Nanobody substitutions against a MarR-type helix-turn-helix protein

A glutamate at the end of a helix stands out in this site, because the starting nanobody meets it with both a lysine and an arginine. It belongs to the target, an HTH MarR-type domain-containing protein from the Bacteroidota/Chlorobiota group. All structures and binding outcomes here are a computer model's predictions, not measurements.

Target: MNQTYSTCVAMERASDLFLSLHNLNAKLMKSMDAHLSMHGISFTEYHILHTLSEASNQTMSRIDLARSVELSASGVTRLIAPMEKLGMVKKEKHPRDARKSLVKLSDSGQRVLEDSSVTFNETSATLFVTLSETQQSKMNQLCARVKR

Starting nanobody: QVQLVETGGGLVQTGGSLRLSCKASGRTLSLNAMGWFRQAPGKERDFVAKIRWYTGGTTYADSVKGRFTISRDNASNMVYLLMNNLKPEDTAVYYCAALKLIGYNPRKPEAYDYWGQGTQVTVSS

The predicted pose of the binder on its target:
């Protein structure tokens, strides 16, 4: 019986931390989406372009892309369709497995990424301006420790 | 304002191993990633590997994937490149590089703000 009271207090702190991080991320995303809109993309689309640019041959399976950007496969499919129509990415079929859908970064998509990266970096600097370089480094280190 | 110094190059036989080291000093808290490039005689400077400074995420050139491992030690501001199963085609000057900003094609040398002086790796037949 006494054990449950100590556990309840620890769970309350962690739950408050989760809500704080959720609310912070929502505000940061809203501001980032607003600034990236001048490039015709959201942050999630920026994230897709950036992730593809880092991949081998700038190509990923749709499933791997979804995993990398923390979306469902259907969520990625909904975003990729208009991006392809605008020429930022290309859909390709896997040469050995027609059921695997590949997404490749186009030359136009690379240019959009390069232009929007200026906005991304400037907006990020502004969003964290009240934190020192040391505090930002500490936050990065703490976030990396939680992933398990 | 960041200085990069490579060590660990040398002569090695085909199939051998080397570990390159890169020490970063100065304003290292501003760095987002560090990586390795290489330049063979008469060729352009080519991407080898990158590691994100805080998260540890890695990216490799296809030609070295499975043979080379990039790693970091944040406490000592060190980045390492462990090169196994070396081939004559791996002969090059290896450069450590660092970048402050993300989103510029990180497989291209133009994305990197700081460079070391390079260390020679020679793989004999």
């Amino acid at each position: 019986m006494n054990q449950t009271y100590s556990t309840c207090v620890a769970m309350e702190r962690a739950s408050d931390l989760f809500l704080s991080l959720h609310n912070l991320n929502a505000k940061l995303m809203k501001s980032m989406d607003a600034h990236l809109s001048m490039h015709g993309i959201s942050f999630t689309e920026y994230h897709i372009l950036h992730t593809l640019s880092e991949a081998s041959n700038q190509t990923m399976s749709r499933i791997d892309l979804a995993r990398s950007v923390e979306l469902s496969a259907s969520g990625v499919t909904r975003l990729i369709a208009p991006m392809e129509k605008l020429g930022m990415v290309k859909k390709e079929k896997h040469p050995r497995d027609a059921r695997k859908s590949l997404v490749k970064l186009s030359d136009s998509g690379q240019r959009v990424l390069e232009d929007s990266s200026v906005t991304f970096n400037e907006t990020s600097a502004t969003l964290f301006v009240t934190l020192s370089e040391t505090q930002q480094s500490k936050m990065n280190q703490l976030c990396a420790r939680v992933k398990r | 304002q960041v200085q990069l110094v490579e060590t660990g190059g040398g002569l090695v036989q085909t199939g051998g191993s080397l570990r390159l080291s890169c020490k970063a000093s100065g304003r290292t808290l501003s760095l987002n990633a560090m990586g390795w490039f290489r330049q063979a005689p008469g060729k352009e400077r080519d991407f080898v590997a990158k590691i994100r400074w805080y998260t540890g995420g890695t990216t490799y050139a296809d030609s070295v994937k499975g043979r080379f491992t990039i790693s970091r030690d944040n406490a000592s501001n060190m980045v390492y490149l462990l090169m196994n199963n070396l081939k004559p085609e791996d002969t090059a000057v290896y450069y450590c590089a660092a970048l402050k900003l993300i989103g510029y094609n990180p497989r291209k040398p133009e994305a990197y703000d700081y460079w070391g002086q390079g260390t020679q790796v020679t793989v004999s037949s």

Numbering is sequential along each chain, with no antibody scheme. That glutamate is target Glu54, not to be confused with binder Tyr54. Substitutions are always in the binder, and each variant is built on and compared with the reference, the best design so far.

1. Arg52Tyr/Arg107Tyr. Arg52 in CDR2 forms a salt bridge with target Glu54, while Arg107 in CDR3 hydrogen bonds to that glutamate's backbone and packs against target Ser56. Predicted affinity is much lower, and the variant has no reliable pose. Removing two positive charges beside an acidic residue is a plausible cause.

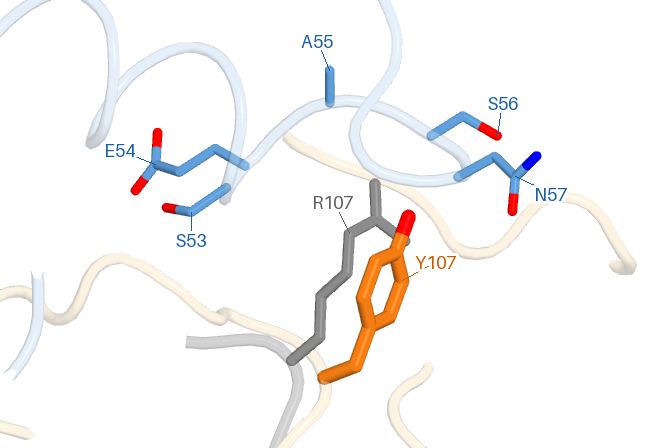
Arg107Tyr laid onto the reference pose near target Glu54 and Ser56, with the old side chain gray, the new one orange and target residues blue. Throughout, dashed lines are the polar contacts of just the one model drawn; the text counts only contacts that most of the models share.

2. Leu101Asp/Pro106Tyr. In CDR3, Leu101 rests against target Asn121 and Pro106 against target Glu54. The pair is expected to hurt. The model cannot place this variant with confidence, perhaps because a packing residue becomes charged, or because the loop loses a proline that restrains it.

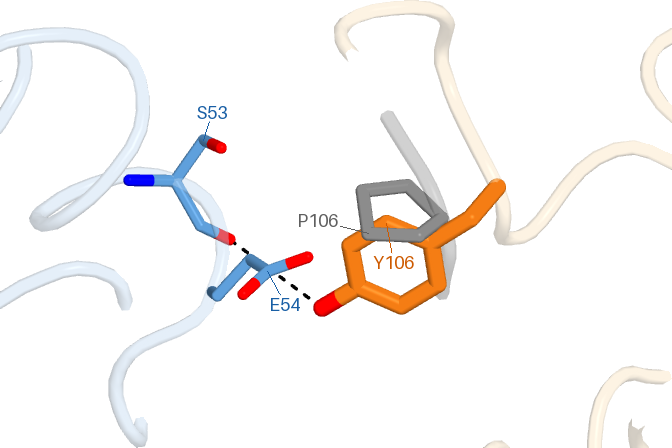
Pro106Tyr beside target Ser53 and Glu54.

3. Leu29Gly/Tyr54Lys. Leu29 in CDR1 lies against target Glu133. Tyr54 in CDR2 hydrogen bonds to target Ser137 and covers Ser137, Asn140 and Gln141. Predicted affinity falls steeply, and no dependable complex emerges. Glycine has no side chain to pack, and lysine probably makes a poor substitute for a flat ring on a helix face.

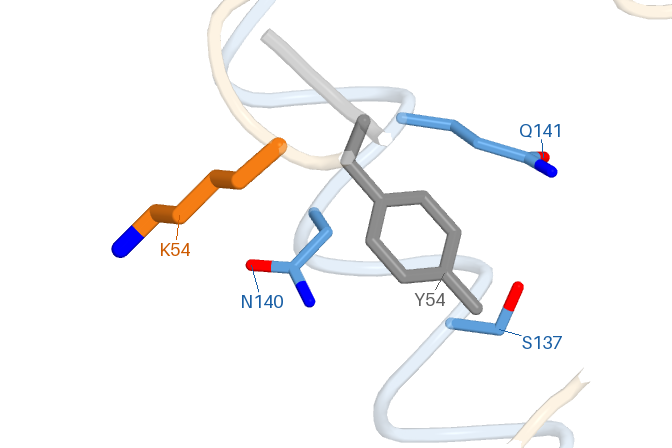
Tyr54Lys laid onto the reference pose at target Ser137, Asn140 and Gln141.

4. Tyr104Leu/Pro106Val. In CDR3, Tyr104 only grazes target Glu114, Ser117 and Val118, and Pro106 sits on target Glu54. Predicted affinity is about unchanged, so the reference stays. Leu104 finds no lasting contact, Val106 takes over the packing on Glu54, and binder Ile102 now reaches target His50. Neither the tyrosine nor the proline seems essential in this setting.

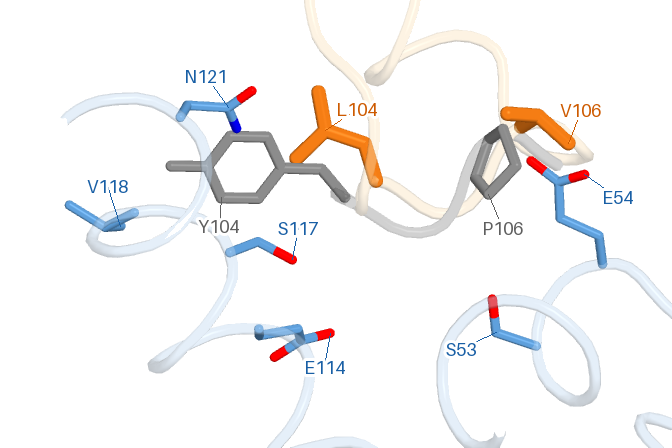
Tyr104Leu/Pro106Val with target Ser53, Glu54, Glu114, Ser117, Val118 and Asn121.

5. Tyr54His/Arg107Leu. Tyr54 works the target's Ser137 patch, and Arg107 holds the target's Glu54 backbone and Ser56. This is expected to hurt badly. The pose becomes uncertain. Histidine has a shorter reach than tyrosine and leucine's side chain cannot hydrogen bond, so both ends of the site may be weakened at once.

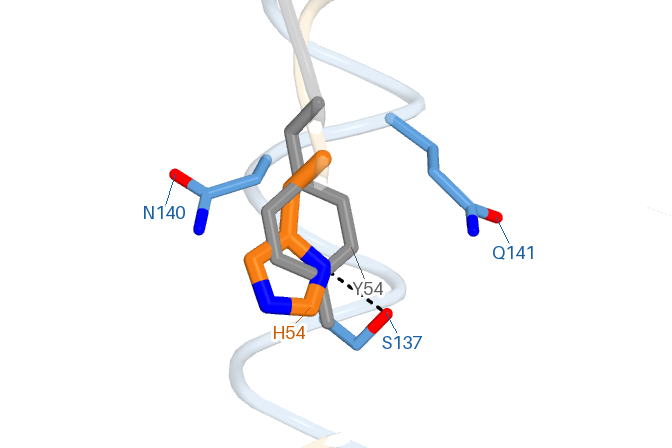
Tyr54His beside target Ser137, Asn140 and Gln141.

6. Leu101Phe/Gly103Ala. Leu101 packs against target Asn121, and the backbone of Gly103, also in CDR3, hydrogen bonds to target Ser117. Predicted affinity is higher, and this becomes the reference. Phe101 stays on Asn121, while the backbone of Ala103 bonds to target His50 instead. Binder Ile102 also meets His50, and binder Tyr104 now packs on target Leu113 and hydrogen bonds to Glu114. The loop appears to reseat, possibly because alanine allows fewer backbone shapes than glycine, though the larger ring at 101 may contribute.

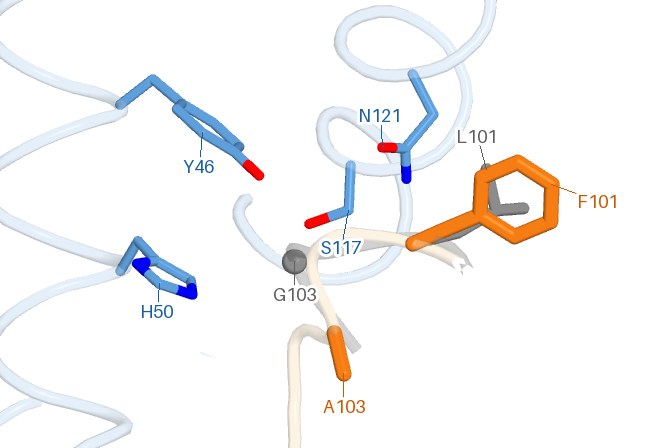
Gly103Ala/Leu101Phe among target Tyr46, His50, Ser117 and Asn121.

7. Ser30Ala/Tyr54Phe. Ser30 in CDR1 just brushes target Glu133, and Tyr54 has its hydrogen bond to target Ser137 and its packing along that helix. The result is lower predicted affinity. Ala30 has no stable contact, and Phe54 retains only target Asn140. Since Ser30 touches so little, the missing tyrosine hydroxyl is the likelier cause: it may hold the ring in place.

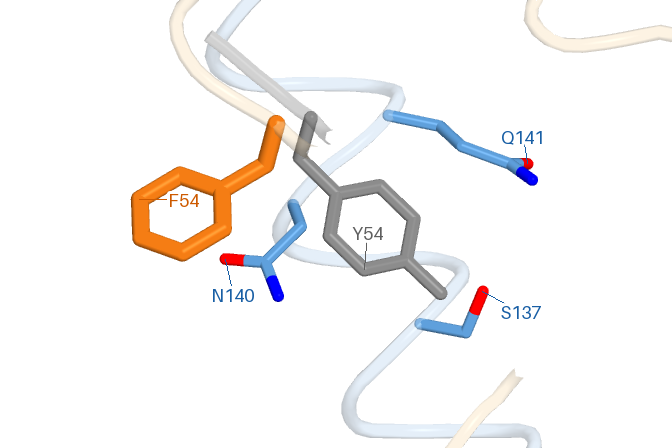
Tyr54Phe against target Ser137, Asn140 and Gln141.

8. Arg52Gly/Tyr104His. Arg52 pairs with target Glu54, and Tyr104 packs on target Leu113 and Glu114, hydrogen bonding to the latter. Predicted affinity drops a long way. With no trustworthy pose to inspect, I suspect the lost salt bridge or a loosened CDR2, but cannot rule out the histidine.

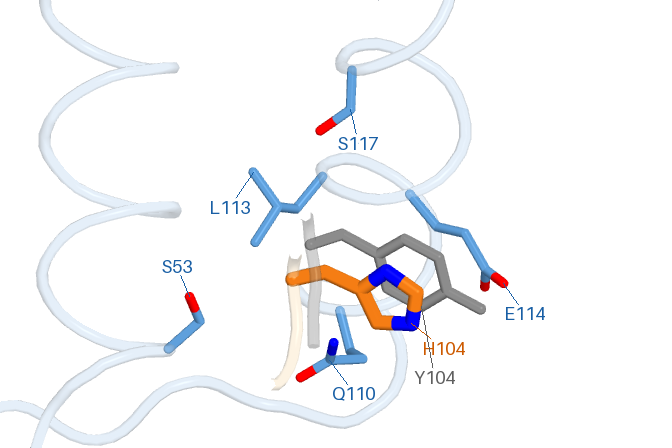
Tyr104His near target Gln110, Leu113, Glu114 and Ser117.

9. Leu29Phe/Tyr54Pro. In this reference Leu29 lightly touches target Thr134 and Ser137, while Tyr54 still spans target Ser137, Asn140 and Gln141. The substitutions are expected to hurt severely, and the model settles on no clear arrangement. Proline removes both ring and hydroxyl, and may also distort CDR2.

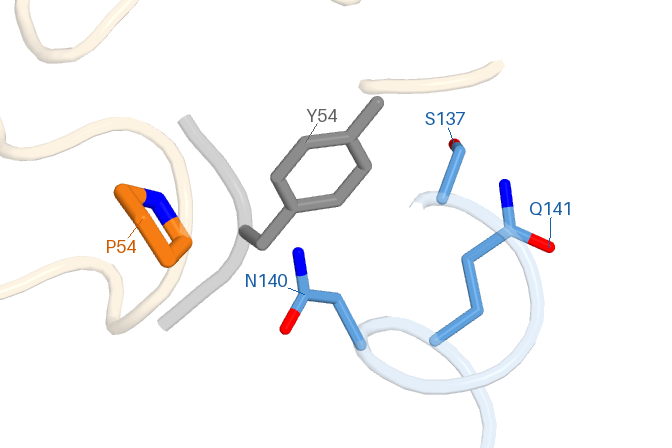
Tyr54Pro beside target Ser137, Asn140 and Gln141.

10. Leu29Phe/Ala103Gly. Leu29 skims target Thr134 and Ser137, and the Ala103 backbone bonds to target His50. Predicted affinity goes down. Phe29 packs on target Glu133, and Gly103 returns to target Ser117. Binder Tyr104 loses its hydrogen bond to target Glu114, and binder Pro106 leaves target Ser53. With Phe101 still present, this reversal suggests that position 103 sets how the loop sits, although Phe29 may share the cost.

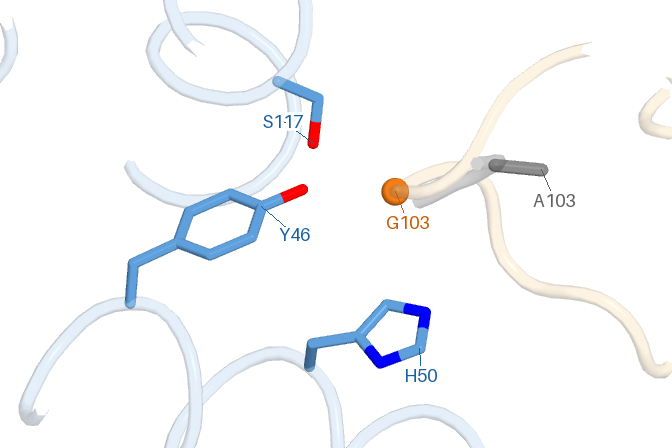
Ala103Gly among target Tyr46, His50 and Ser117.

11. Ser30Thr/Arg52Phe. Ser30 is at the fringe of target Glu133, and Arg52 makes its salt bridge to target Glu54. Here predicted affinity is far lower, without a credible pose. Serine to threonine is a mild change, so suspicion falls on putting an uncharged ring next to the glutamate, as in variant 1.

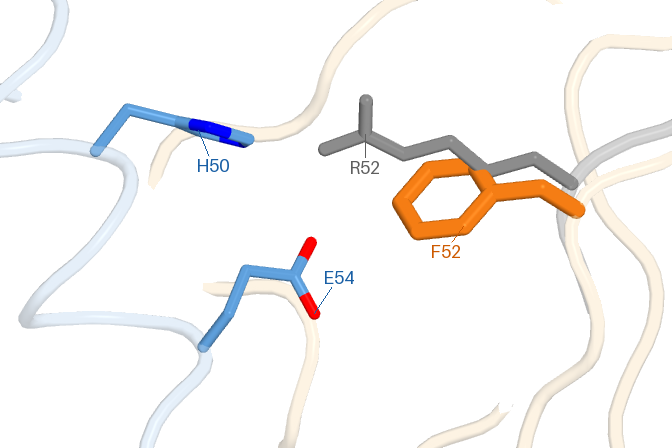
Arg52Phe near target His50 and Glu54.

12. Phe101His/Tyr104Ala. Phe101 lies on target Asn121, and Tyr104 contacts target Leu113 and Glu114, with a hydrogen bond to Glu114. The pair is expected to help, and it becomes the reference. His101 keeps the Asn121 contact. Ala104 still packs on Leu113 and Glu114, and its backbone now bonds to target Gln110, while binder Asn105 gains hydrogen bonds to Gln110 and Glu114. A smaller side chain may let the loop approach this helix more closely, and histidine may suit the polar asparagine, but the two effects cannot be separated.

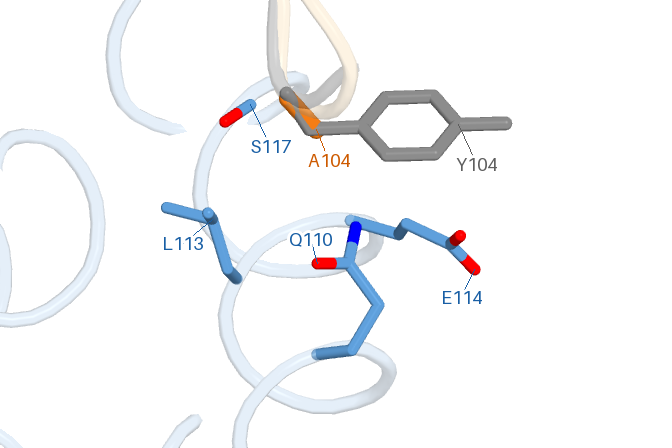
Tyr104Ala beside target Gln110, Leu113, Glu114 and Ser117.

13. Tyr54Asn/Ala103Glu. Tyr54 covers the target's Ser137 patch, and Ala103 has its backbone bond to target His50. Predicted affinity comes out lower. Glu103 preserves that bond, but Asn54 touches only target Asn140, and binder Leu29 slips off target Glu133, which it packs against in this reference. Asparagine is probably too short to replace tyrosine, and an added negative charge may not suit this rather acidic site.

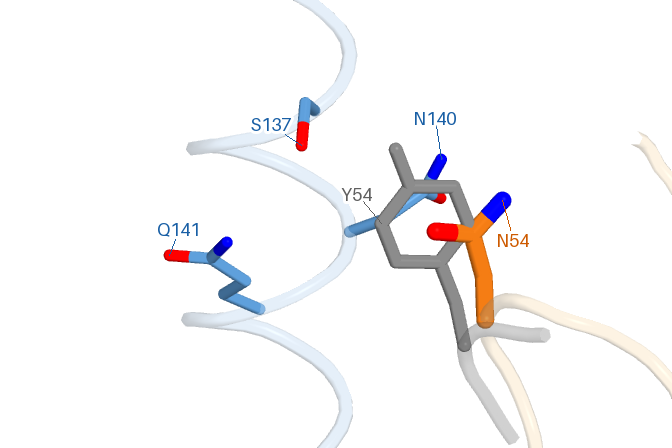
Tyr54Asn against target Ser137, Asn140 and Gln141.

14. Leu29Tyr/Ala104Ser. Leu29 rests on target Glu133. Ala104 packs against target Leu113 and Glu114, its backbone bonded to Gln110. These are expected to hurt. Tyr29 adds a hydrogen bond to Glu133 and Ser104 keeps alanine's contacts, but binder Asn105 loses its bonds to Gln110 and Glu114. A polar hydroxyl beside Leu113 may nudge the loop enough to outweigh the new bond in CDR1.

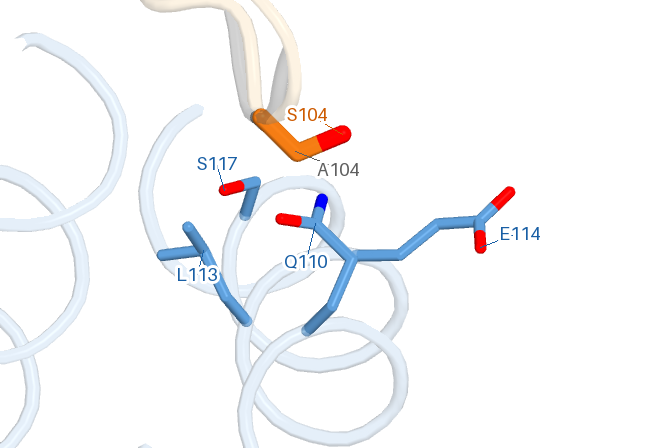
Ala104Ser beside target Gln110, Leu113, Glu114 and Ser117.

15. Ala103Asn/Asn105Tyr. Ala103 bonds through its backbone to target His50, and Asn105 in CDR3 hydrogen bonds to target Gln110 and Glu114. Predicted affinity rises, making this the reference. Asn103 maintains the His50 bond. Tyr105 gives up the bond to Gln110, keeps one to Glu114 and packs on both. A ring lying over these long side chains may explain the gain, though Asn103 could contribute too.

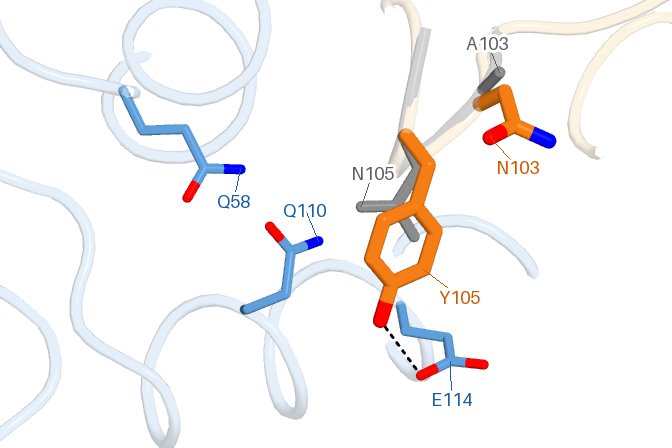
Asn105Tyr/Ala103Asn with target Gln58, Gln110 and Glu114.

16. Leu29Phe/Arg107Gln. Leu29 packs on target Glu133, while Arg107 bonds to the target's Glu54 backbone and leans on Ser56. This variant has lower predicted affinity. Phe29 stays on Glu133, and Gln107 keeps the backbone bond but loses Ser56. Arginine's length and charge probably matter, although Phe29 also appears in two earlier setbacks.

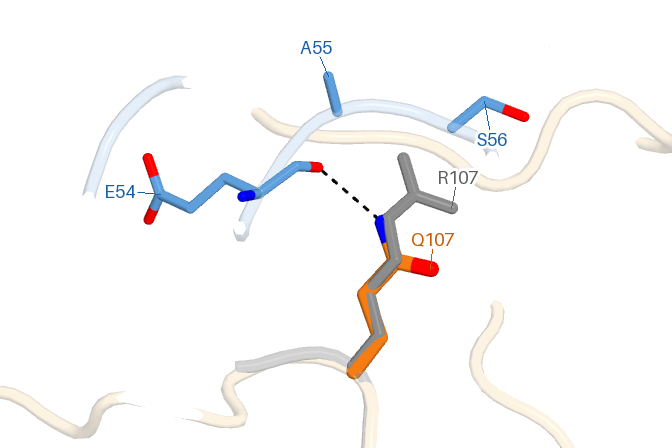
Arg107Gln at target Glu54, Ala55 and Ser56.

17. Ser30Arg/Arg107Ser. Ser30 hardly reaches target Glu133, and Arg107 engages target Glu54 and Ser56. The combination is expected to hurt a great deal. Arg30 packs on Glu133 and forms a salt bridge with it, but Ser107 has no persistent contact. Serine seems too short to reach the target's helix end, and the new salt bridge does not make up for it.

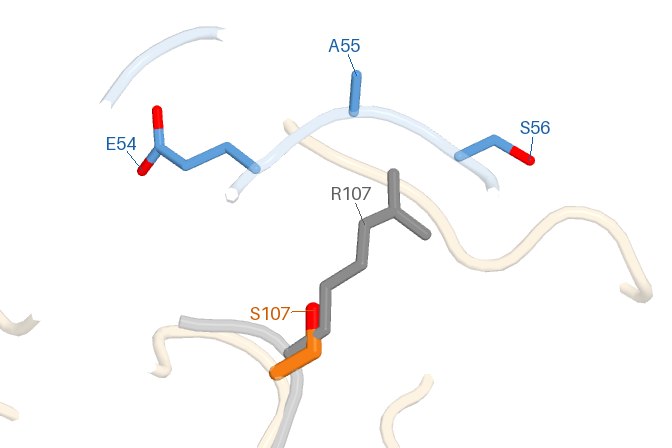
Arg107Ser at target Glu54, Ala55 and Ser56.

The best design is variant 15, which carries Leu101His/Gly103Asn/Tyr104Ala/Asn105Tyr relative to the start, all in CDR3. Its predicted affinity is much higher than the starting nanobody's, and its interface is modelled with confidence.

Final nanobody: QVQLVETGGGLVQTGGSLRLSCKASGRTLSLNAMGWFRQAPGKERDFVAKIRWYTGGTTYADSVKGRFTISRDNASNMVYLLMNNLKPEDTAVYYCAALKHINAYPRKPEAYDYWGQGTQVTVSS

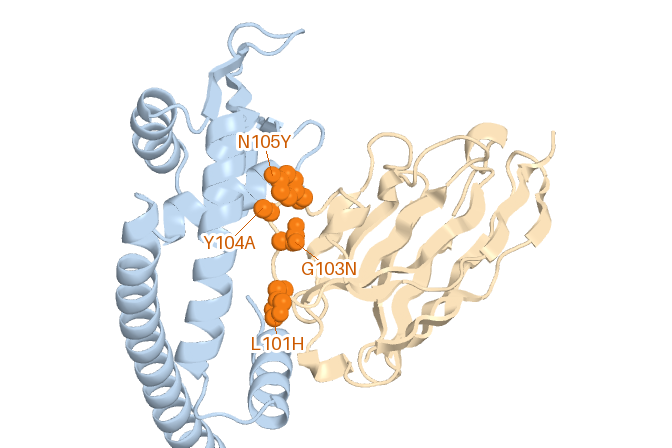
The final complex, with the target pale blue, the binder pale orange and the side chains that differ from the start as orange spheres.

The predictions favor keeping the anchors at both ends of the site, with the caveat that every variant pairs two substitutions. Binder Tyr54 supplies a ring and hydroxyl for target Ser137, Asn140 and Gln141, and binder Arg107 a long hydrogen bond donor for the target's Glu54 backbone and Ser56. Every variant replacing either has lower predicted affinity. The same holds for binder Arg52, even though only binder Lys50 shows a salt bridge to Glu54 in the final model. Binder Arg27 on target Glu133 and framework Asp62 on target Ser56 persist but are untested.

Between the anchors, the predictions favor a close-fitting CDR3: a ring at 101 against target Asn121, isoleucine at 102 on target His50 and Phe120, alanine or asparagine at 103 with its backbone bonded to His50, a small nonpolar residue at 104 on target Leu113, tyrosine at 105 over target Gln110 and Glu114, and a compact residue such as proline at 106. They give no support to acidic side chains at 101 or 103, glycine at 103, replacing Leu29, or trading an anchor for a new contact with target Glu133.